# Reviewing an antibody Fv against an archaeal MoaD/ThiS protein

This site posed a mixed chemical problem: a binder had to cover exposed hydrophobic side chains while also satisfying the bare backbone of a short loop and a glycine-rich tail. The target was a MoaD/ThiS family protein from a Candidatus Bathyarchaeota archaeon. Every structure and every effect on binding was computed, not measured.

Target sequence: MIMRVLFKFYGNLMNYFGEKASIEVEEGVTVQEALMKLKLVDGTPAYASIFVNTHLQMFIVFVSGKHADLNTRLKGENVEVTVLPPIMGG

Starting design: VH: EVQLVESGGGLVQPGRSLRLSCAASGFTFSDYFMHWVRQVPGKGLEWVSGISPIGNIKGYVKSVKGRFTISRDNAKNSLYLQMNSLRAEDTALYYCVKVRVTLEDGDSDRSWGQGTLVTVSS VL: DIQMTQSPSTLSASVGDRVTITCRASQSIKDYLAWYQQKPGKAPKFLIYKASNLARGTPSRFSGSGDGTEFSLTISSLQPDDFATYYCLETFNPTPTFGQGTKVEIK

The two are predicted to dock like this:
Amino acid sequence: MIMRVLFKFYGNLMNYFGEKASIEVEEGVTVQEALMKLKLVDGTPAYASIFVNTHLQMFIVFVSGKHADLNTRLKGENVEVTVLPPIMGG
Amino acid sequence: EVQLVESGGGLVQPGRSLRLSCAASGFTFSDYFMHWVRQVPGKGLEWVSGISPIGNIKGYVKSVKGRFTISRDNAKNSLYLQMNSLRAEDTALYYCVKVRVTLEDGDSDRSWGQGTLVTVSS
Amino acid sequence: DIQMTQSPSTLSASVGDRVTITCRASQSIKDYLAWYQQKPGKAPKFLIYKASNLARGTPSRFSGSGDGTEFSLTISSLQPDDFATYYCLETFNPTPTFGQGTKVEIK
């Protein structure tokens, strides 16, 4: 089953993914798997080393307003995923 | 009332280990991102490490990565910092800090403990 | 890694003076900057978030400005309670960085 995921990015991730990105994925993929299917703002595909370079594992993840993480499996038809730096707004 | 009480500091020789603890009360501990911030006496502040509310996400400043391990026990309302291979430059007052987890900014809920002193010298 | 540089390191001022402290980032951090105040023997106190927004309880004589790489904290009329050390903090990166601090002391 195909679902739509809207990502909202904050902090240094905006330099890679922009402020927002939308993608269609199979239901049941993880947040991290969905991120790997995005293109970066420079048009290149996401790649594994970007997660190390941005310290992506340190970011706070919300799925539809609920606290989650990169390993959370996505369900539903339309889902919003927000990715924040660990200290937002100072 | 919110309380954060650090303990476990002391005087140790270079290369040795210490484990810091932070006992939390007065709030729902498992809802908060927790951090360690250190300050060399008479010097500035340095963020050291942070841990997500459920403990599955951990971060470290470059100078301590591979030597320090942050952890938490939500059943005991406690935050920990295991510090291995201590160096003289790790000498500092170590603060436990809770940080708001919500998307809203307006009320930045930042509470700090009083700190526990770690001195690393020969 | 990002460097945060504050200036001046020390500032001598009198009650009633207008005081401005600067903080420079080695790379753009947009508006992801906070300011903290610290008095001797105390934990830091949160003053300003997102470069210009006052935290709860911050007196209105404090103001912040900046975007990108250059930021400032201004105290419009220095009060006795304002003699302290001030730190900026960037939170754009997941490993946040403090500035070195600026000590505001009595002239």
């Amino acid at each position: 089953m195909i679902m739509r995921v809207l990502f909202k990015f904050y902090g240094n991730l905006m330099n890679y993914f922009g402020e927002k990105a939308s993608i269609e994925v199979e239901e049941g993929v993880t947040v991290q798997e969905a991120l790997m299917k995005l293109k970066l703002v420079d048009g290149t595909p996401a790649y594994a080393s970007i997660f190390v370079n941005t310290h992506l594992q340190m970011f706070i993840v919300f799925v539809s307003g609920k606290h989650a993480d990169l390993n959370t499996r996505l369900k539903g038809e339309n889902v919003e995923v927000t990715v924040l730096p660990p200290i937002m707004g100072g | 009332e919110v309380q954060l009480v650090e303990s476990g500091g002391g005087l140790v020789q270079p290369g040795r280990s210490l484990r810091l603890s932070c006992a939390a009360s007065g709030f729902t501990f498992s809802d908060y991102f927790m951090h360690w911030v250190r300050q060399v006496p008479g010097k500035g502040l340095e963020w050291v490490s942070g841990i997500s509310p459920i403990g599955n996400i951990k971060g470290y400043v470059k100078s301590v990565k591979g030597r320090f391990t942050i952890s938490r026990d939500n059943a005991k309302n406690s935050l920990y910092l295991q510090m291995n291979s201590l160096r003289a430059e790790d000498t500092a007052l170590y603060y436990c800090v809770k940080v708001r987890v919500t998307l809203e900014d307006g009320d930045s809920d930042r509470s700090w403990g009083q700190g526990t002193l770690v001195t690393v010298s020969s | 890694d990002i460097q945060m540089t504050q200036s001046p390191s020390t500032l001598s001022a009198s009650v009633g003076d207008r005081v401005t402290i600067t903080c420079r980032a080695s790379q753009s951090i947009k508006d992801y900057l906070a300011w903290y105040q610290q008095k001797p023997g105390k934990a830091p106190k949160f003053l300003i978030y997102k470069a210009s927004n006052l935290a709860r309880g911050t007196p209105s004589r404090f103001s912040g400005s900046g975007d990108g790489t250059e930021f400032s904290l201004t105290i419009s009329s220095l009060q006795p309670d304002d003699f302290a050390t001030y730190y900026c903090l960037e939170t754009f990166n997941p490993t946040p960085t403090f500035g070195q601090g600026t000590k505001v002391e009595i002239k």

Binder residues are marked HC (heavy chain) or LC (light chain), and unmarked residues belong to the target. Numbering is sequential along each chain. Each design was made from the best one so far, the parent, and compared with it.

## HC V101T + HC L103S + LC Y32S

HC Val101 grazed Phe62, HC Leu103 lay against Phe62 and Thr82, and LC Tyr32 covered Gly11 and Met14 while hydrogen-bonding to the Gly11 backbone. The design was predicted to bind far worse. No reliable pose emerged. Lost hydrophobic surface was a plausible cause, though no single swap could be blamed.

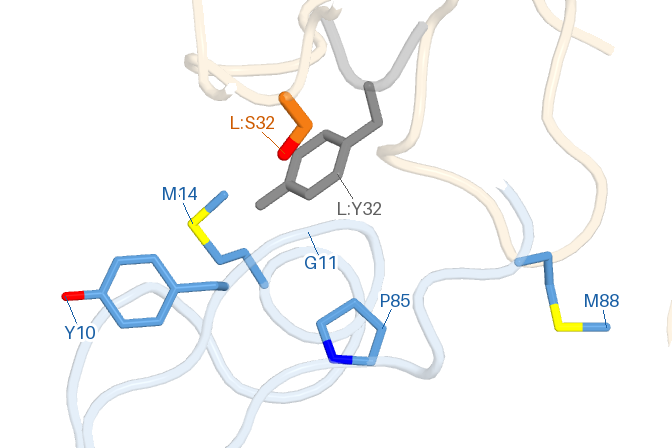
LC Y32S is shown with the old side chain gray, the new one orange, and target residues including Gly11 and Met14 blue. Dashes in these pictures mark polar contacts in a single prediction; a bond that most other predictions lack is treated as absent in the text.

## LC F92N

LC Phe92 rested on Gly11, Asn12 and Asn15 and shared a backbone hydrogen bond with Asn12. This swap alone was predicted to weaken binding greatly, and the pose became uncertain. Asparagine can make the same backbone bond, so the missing ring was the likely reason.

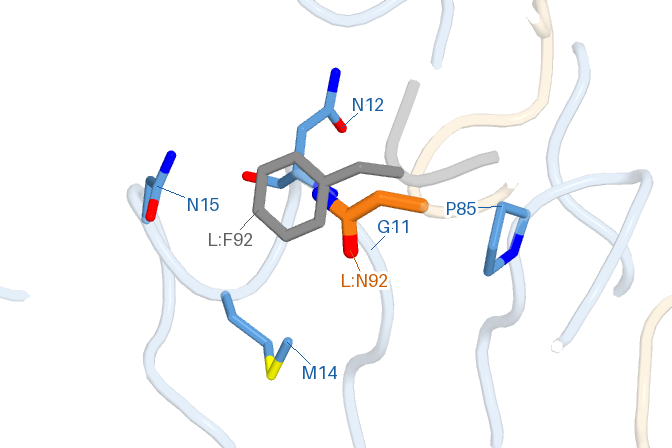
LC F92N is shown beside Gly11, Asn12 and Asn15.

## HC G59E + LC Y32H + LC F92L

HC Gly59 brushed Met58, while LC Tyr32 and LC Phe92 both met Gly11. The design underperformed badly in silico and could not be placed with confidence. Histidine and leucine may have been too small to replace those rings, or the new charge may have been unwelcome near Met58.

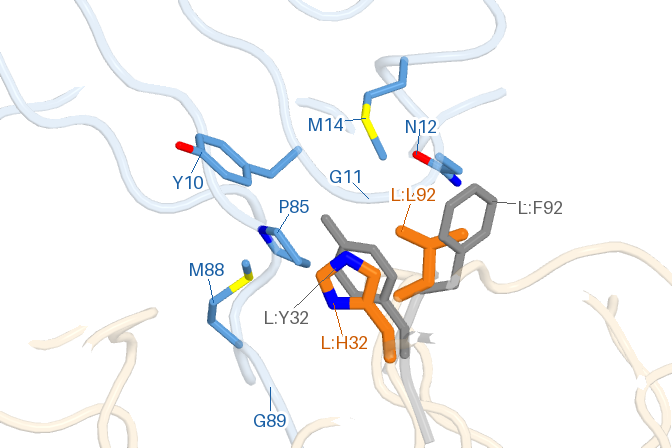
LC F92L and LC Y32H appear with Gly11, Asn12 and Met14.

## HC F33Y + HC L103G + HC R110T

HC Phe33 sat on Ile60 and Pro86, HC Leu103 touched Phe62 and Thr82, and HC Arg110 hydrogen-bonded to the Gly90 backbone. Together the swaps were predicted to be very harmful. Without a dependable pose, disturbed hydrophobic packing and a looser hold on the tail were both possible explanations.

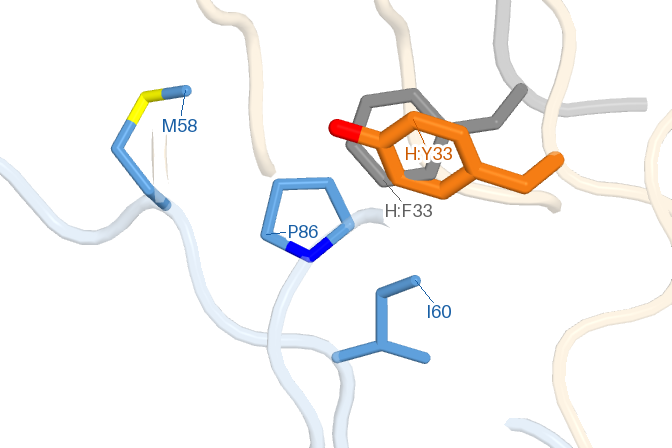
HC F33Y is drawn with Met58, Ile60 and Pro86.

## HC V101A + LC Y32G + LC P96R

HC Val101 and LC Pro96 lightly touched Phe62 and Ile87 respectively, and LC Tyr32 engaged Gly11 and Met14. This design was expected to be a much weaker binder. Its contacts were unresolved, but removing the tyrosine side chain or putting a bulky cation near Ile87 could have been costly.

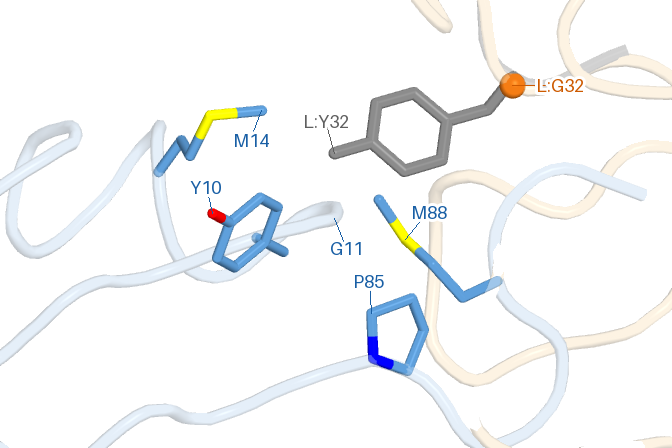
LC Y32G appears near Tyr10, Gly11 and Met14.

## LC Y32W + LC F92I + LC N93D

LC Tyr32 and LC Phe92 flanked Gly11, and LC Asn93 hydrogen-bonded to Asn12. The combination was predicted to weaken binding sharply, leaving no trustworthy pose. Tryptophan and isoleucine preserved hydrophobic bulk, which suggested that shape or hydrogen bonding also mattered here.

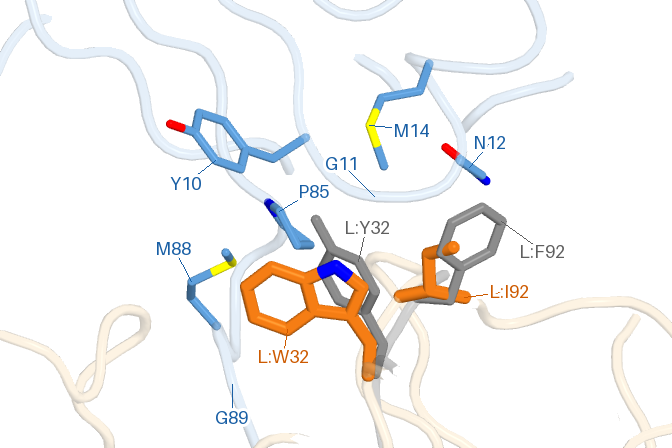
LC Y32W and LC F92I are shown around Gly11, Asn12 and Met14.

## HC N56T + HC V99K + LC T91V

HC Asn56 hydrogen-bonded to Asp69, HC Val99 skimmed Pro86, and LC Thr91 hydrogen-bonded to the backbone of Ile87 and Gly90. The design was predicted to bind much worse, and its placement was unclear. Valine lacks threonine's hydroxyl and the lysine may have buried a charge, either of which could have hurt.

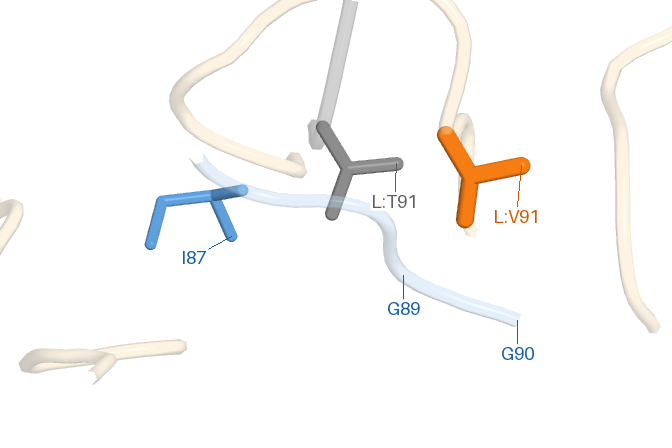
LC T91V is drawn beside Ile87, Gly89 and Gly90.

## HC L103F + LC Y32L + LC P94I

LC Pro94 nestled among His55, Met58, Phe59 and Pro86. HC Leu103 contacted Phe62 and Thr82, and LC Tyr32 contacted Gly11 and Met14. In silico the design underperformed by a wide margin, so the starting design remained the parent. No firm pose was obtained; losing the tyrosine's hydrogen bond or the proline's compact ring may have contributed.

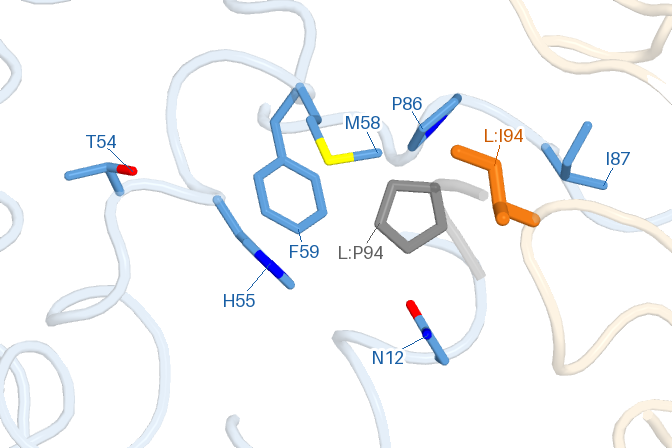
LC P94I appears among His55, Met58, Phe59 and Pro86.

## HC P53E + HC V101I + HC D105G

HC Pro53 grazed His67, HC Val101 grazed Phe62, and HC Asp105 had no consistent partner. The design was predicted to bind better and became the parent.

HC Glu53 now lay against His67, HC Ile101 reached Ile60, Leu84, Pro86, Ile87 and Met88, and HC Gly105 brushed Met88. The larger isoleucine plausibly filled hydrophobic space between sheet and tail, although its contribution was not isolated.

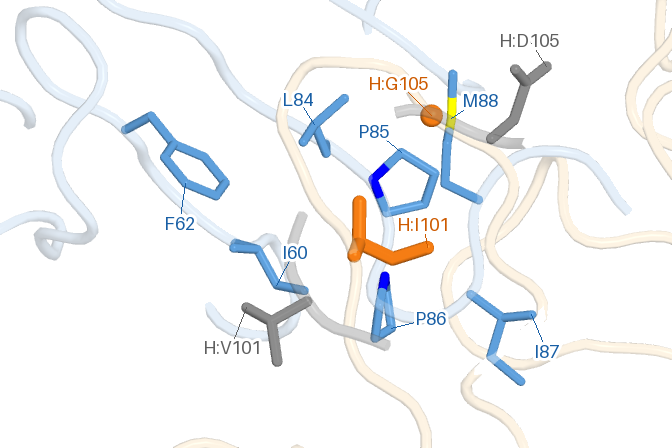
HC V101I and HC D105G are shown with Ile60, Leu84, Pro86 and Met88.

## LC N53S

LC Asn53 made no lasting contact with the target. The swap was predicted to be helpful and was carried forward. Serine made no lasting contact either, so the contacts did not explain the gain.

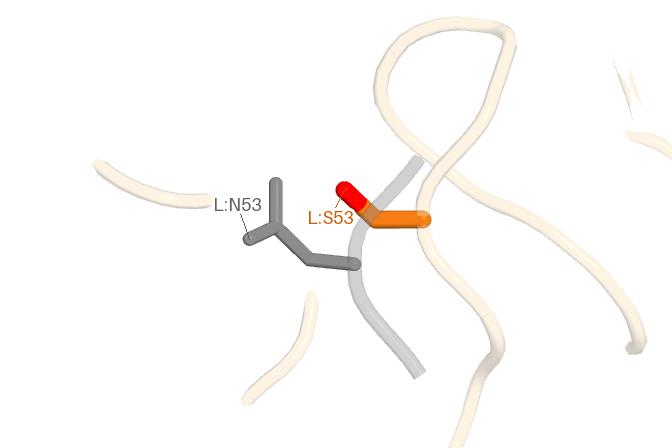
LC N53S is shown with no target residue close enough to draw.

## HC I54K + LC T91V + LC T95L

HC Ile54 had no regular contact, LC Thr91 hydrogen-bonded to the tail backbone, and LC Thr95 touched His55. The result was expected to be a far weaker binder and was dropped.

LC Val91 still lay against Ile87 and Gly90 but no longer hydrogen-bonded to them. LC Leu95 left His55 and only grazed Met58, while HC Lys54 found no partner. Unsatisfied tail backbone was a likely cost, apparently not offset by added HC packing on Gln57, Met58 and His67.

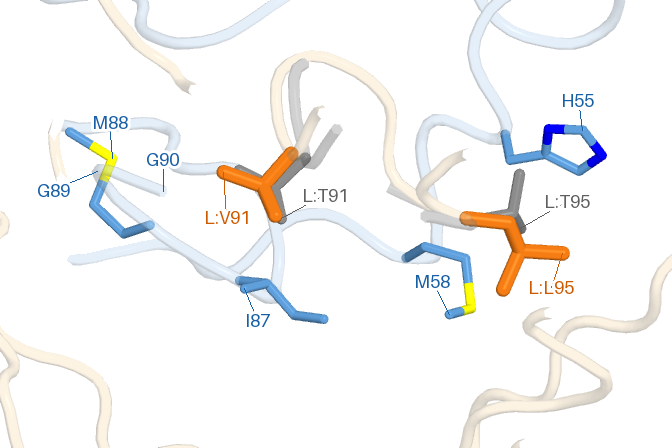
LC T91V and LC T95L appear with His55, Met58, Ile87 and Gly90.

## HC I57S + HC V99T + HC L103F

In this parent HC Ile57 lay on Met58 and Ile60, HC Val99 met Ile87, and HC Leu103 only skimmed Tyr10 and Leu84. The design outperformed the parent in silico and replaced it.

HC Ser57 hydrogen-bonded to the Gln57 backbone, and HC Thr99 did so to the Pro86 backbone while still touching Ile87. HC Phe103 covered Phe62 and Gly65. Some tail contacts disappeared, including the bonds from HC Arg110 to Gly90 and LC Lys50 to Gly89. The new hydroxyls and ring probably compensated together. HC L103F had also appeared in a discarded design, whose loss may have come from its companion swaps.

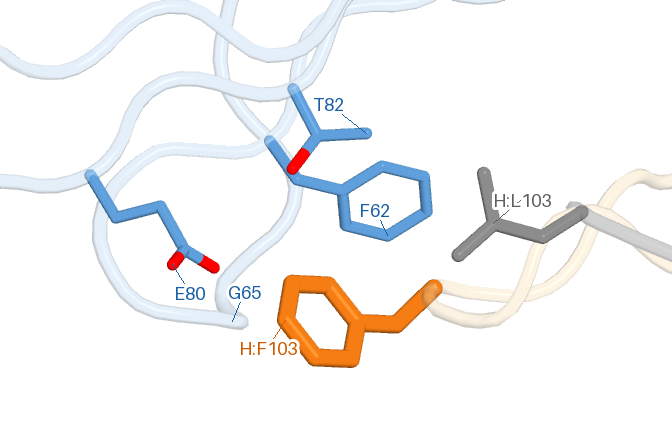
HC L103F is drawn with Phe62, Gly65, Glu80 and Thr82.

## HC D107P + LC Y32F + LC P94D

HC Asp107 shared a backbone hydrogen bond with Gly90, LC Tyr32 bonded to Gly11 and touched Met14 and Met88, and LC Pro94 sat among His55, Met58, Phe59 and Pro86. These swaps were predicted to be very harmful and were not kept.

HC Pro107 lost the tail. LC Phe32 touched Tyr10 and Gly11 but made no hydrogen bond. LC Asp94 hydrogen-bonded to Asn12 and the Gln57 and Met58 backbone, but left His55, Phe59 and Pro86. The new bonds may not have repaid these losses and the burial of a charge.

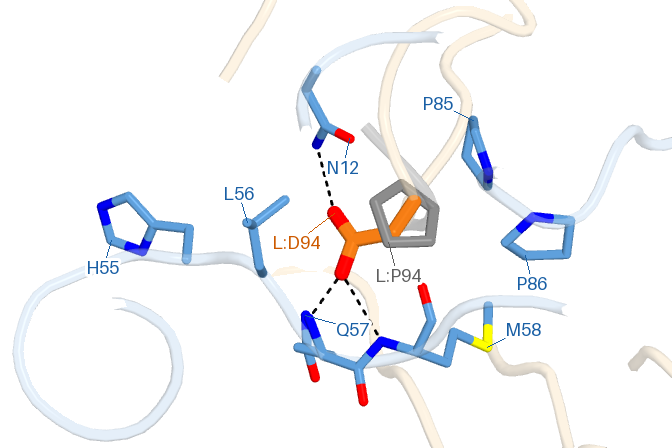
LC P94D is shown near Asn12, Leu56, Gln57 and Met58.

## HC F33I + HC G105R + LC F92P

HC Phe33 covered Met58, Ile60 and Pro86, HC Gly105 brushed Leu84, Met88 and Gly89, and LC Phe92 lay along Gly11, Asn12 and Asn15. The design was predicted to bind far worse, with no credible pose. Lost aromatic packing, a proline-distorted loop or crowding by arginine could each have contributed.

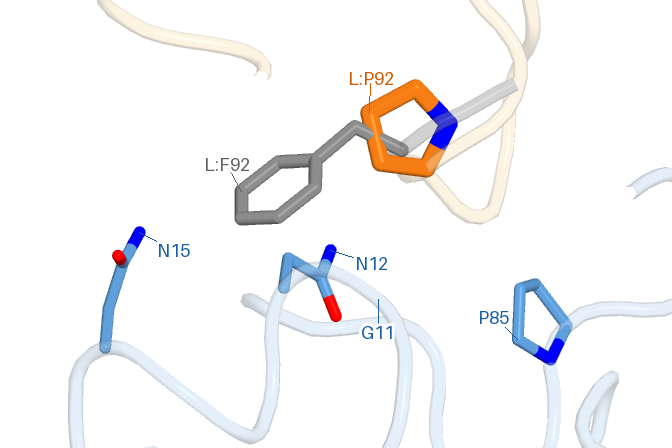
LC F92P appears beside Gly11, Asn12 and Asn15.

## LC N93W

LC Asn93 touched Asn12 and hydrogen-bonded to it. On its own, the swap was predicted to weaken binding severely, and the parent stood. The complex could not be modelled confidently, but a bulky indole probably did not fit where a small amide had paired with Asn12.

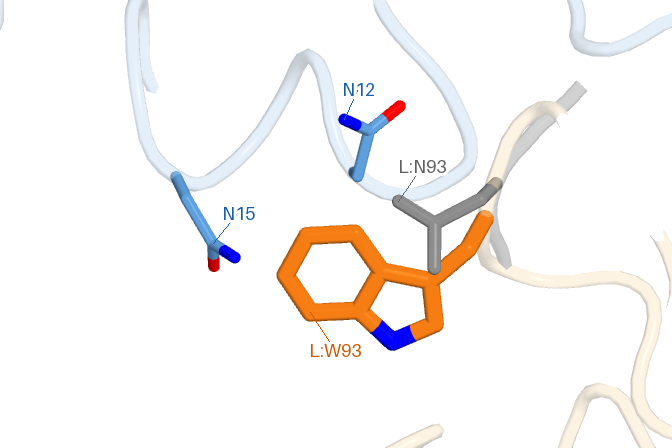
LC N93W is drawn with Asn12 and Asn15.

## HC P53E + HC I57S + HC V99T + HC V101I + HC L103F + HC D105G + LC N53S

The best design overall carried these swaps. It was predicted to bind far better than the start, with a confidently modelled interface.

Final design: VH: EVQLVESGGGLVQPGRSLRLSCAASGFTFSDYFMHWVRQVPGKGLEWVSGISEIGNSKGYVKSVKGRFTISRDNAKNSLYLQMNSLRAEDTALYYCVKTRITFEGGDSDRSWGQGTLVTVSS VL: DIQMTQSPSTLSASVGDRVTITCRASQSIKDYLAWYQQKPGKAPKFLIYKASSLARGTPSRFSGSGDGTEFSLTISSLQPDDFATYYCLETFNPTPTFGQGTKVEIK

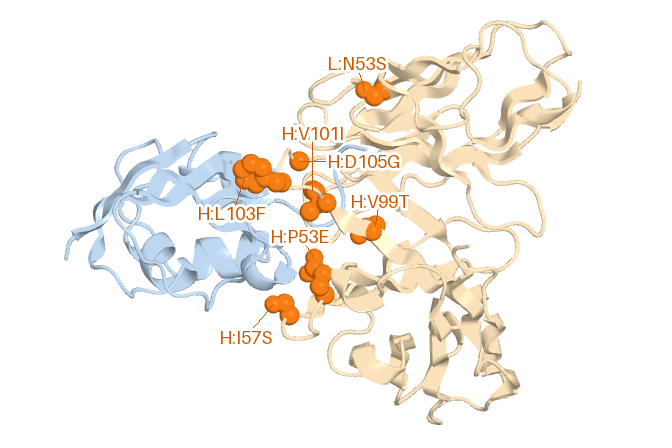
The whole complex is shown with the target pale blue, the binder pale orange and the changed side chains as orange spheres.

## What the predictions favored

Around Gly11 to Asn15, the predictions favored the aromatic ring of LC Phe92 and the small amide of LC Asn93, each supported by a single swap. They also favored LC Tyr32 and LC Thr91 for hydrogen bonds to target backbone, compact LC Pro94 by Phe59, and HC Phe33 over Ile60 and Pro86, although these were only changed in combinations.

The HC offered the most room for predicted gains, which came in groups: larger hydrophobes at HC 101 and HC 103 over the sheet, small hydroxyl residues at HC 57 and HC 99 facing exposed backbone, glutamate at HC 53 by His67, and glycine at HC 105. The predictions argued against replacing the LC aromatics, crowding Asn12, removing hydroxyls that met target backbone and, less certainly, placing charges against Pro86 and Ile87.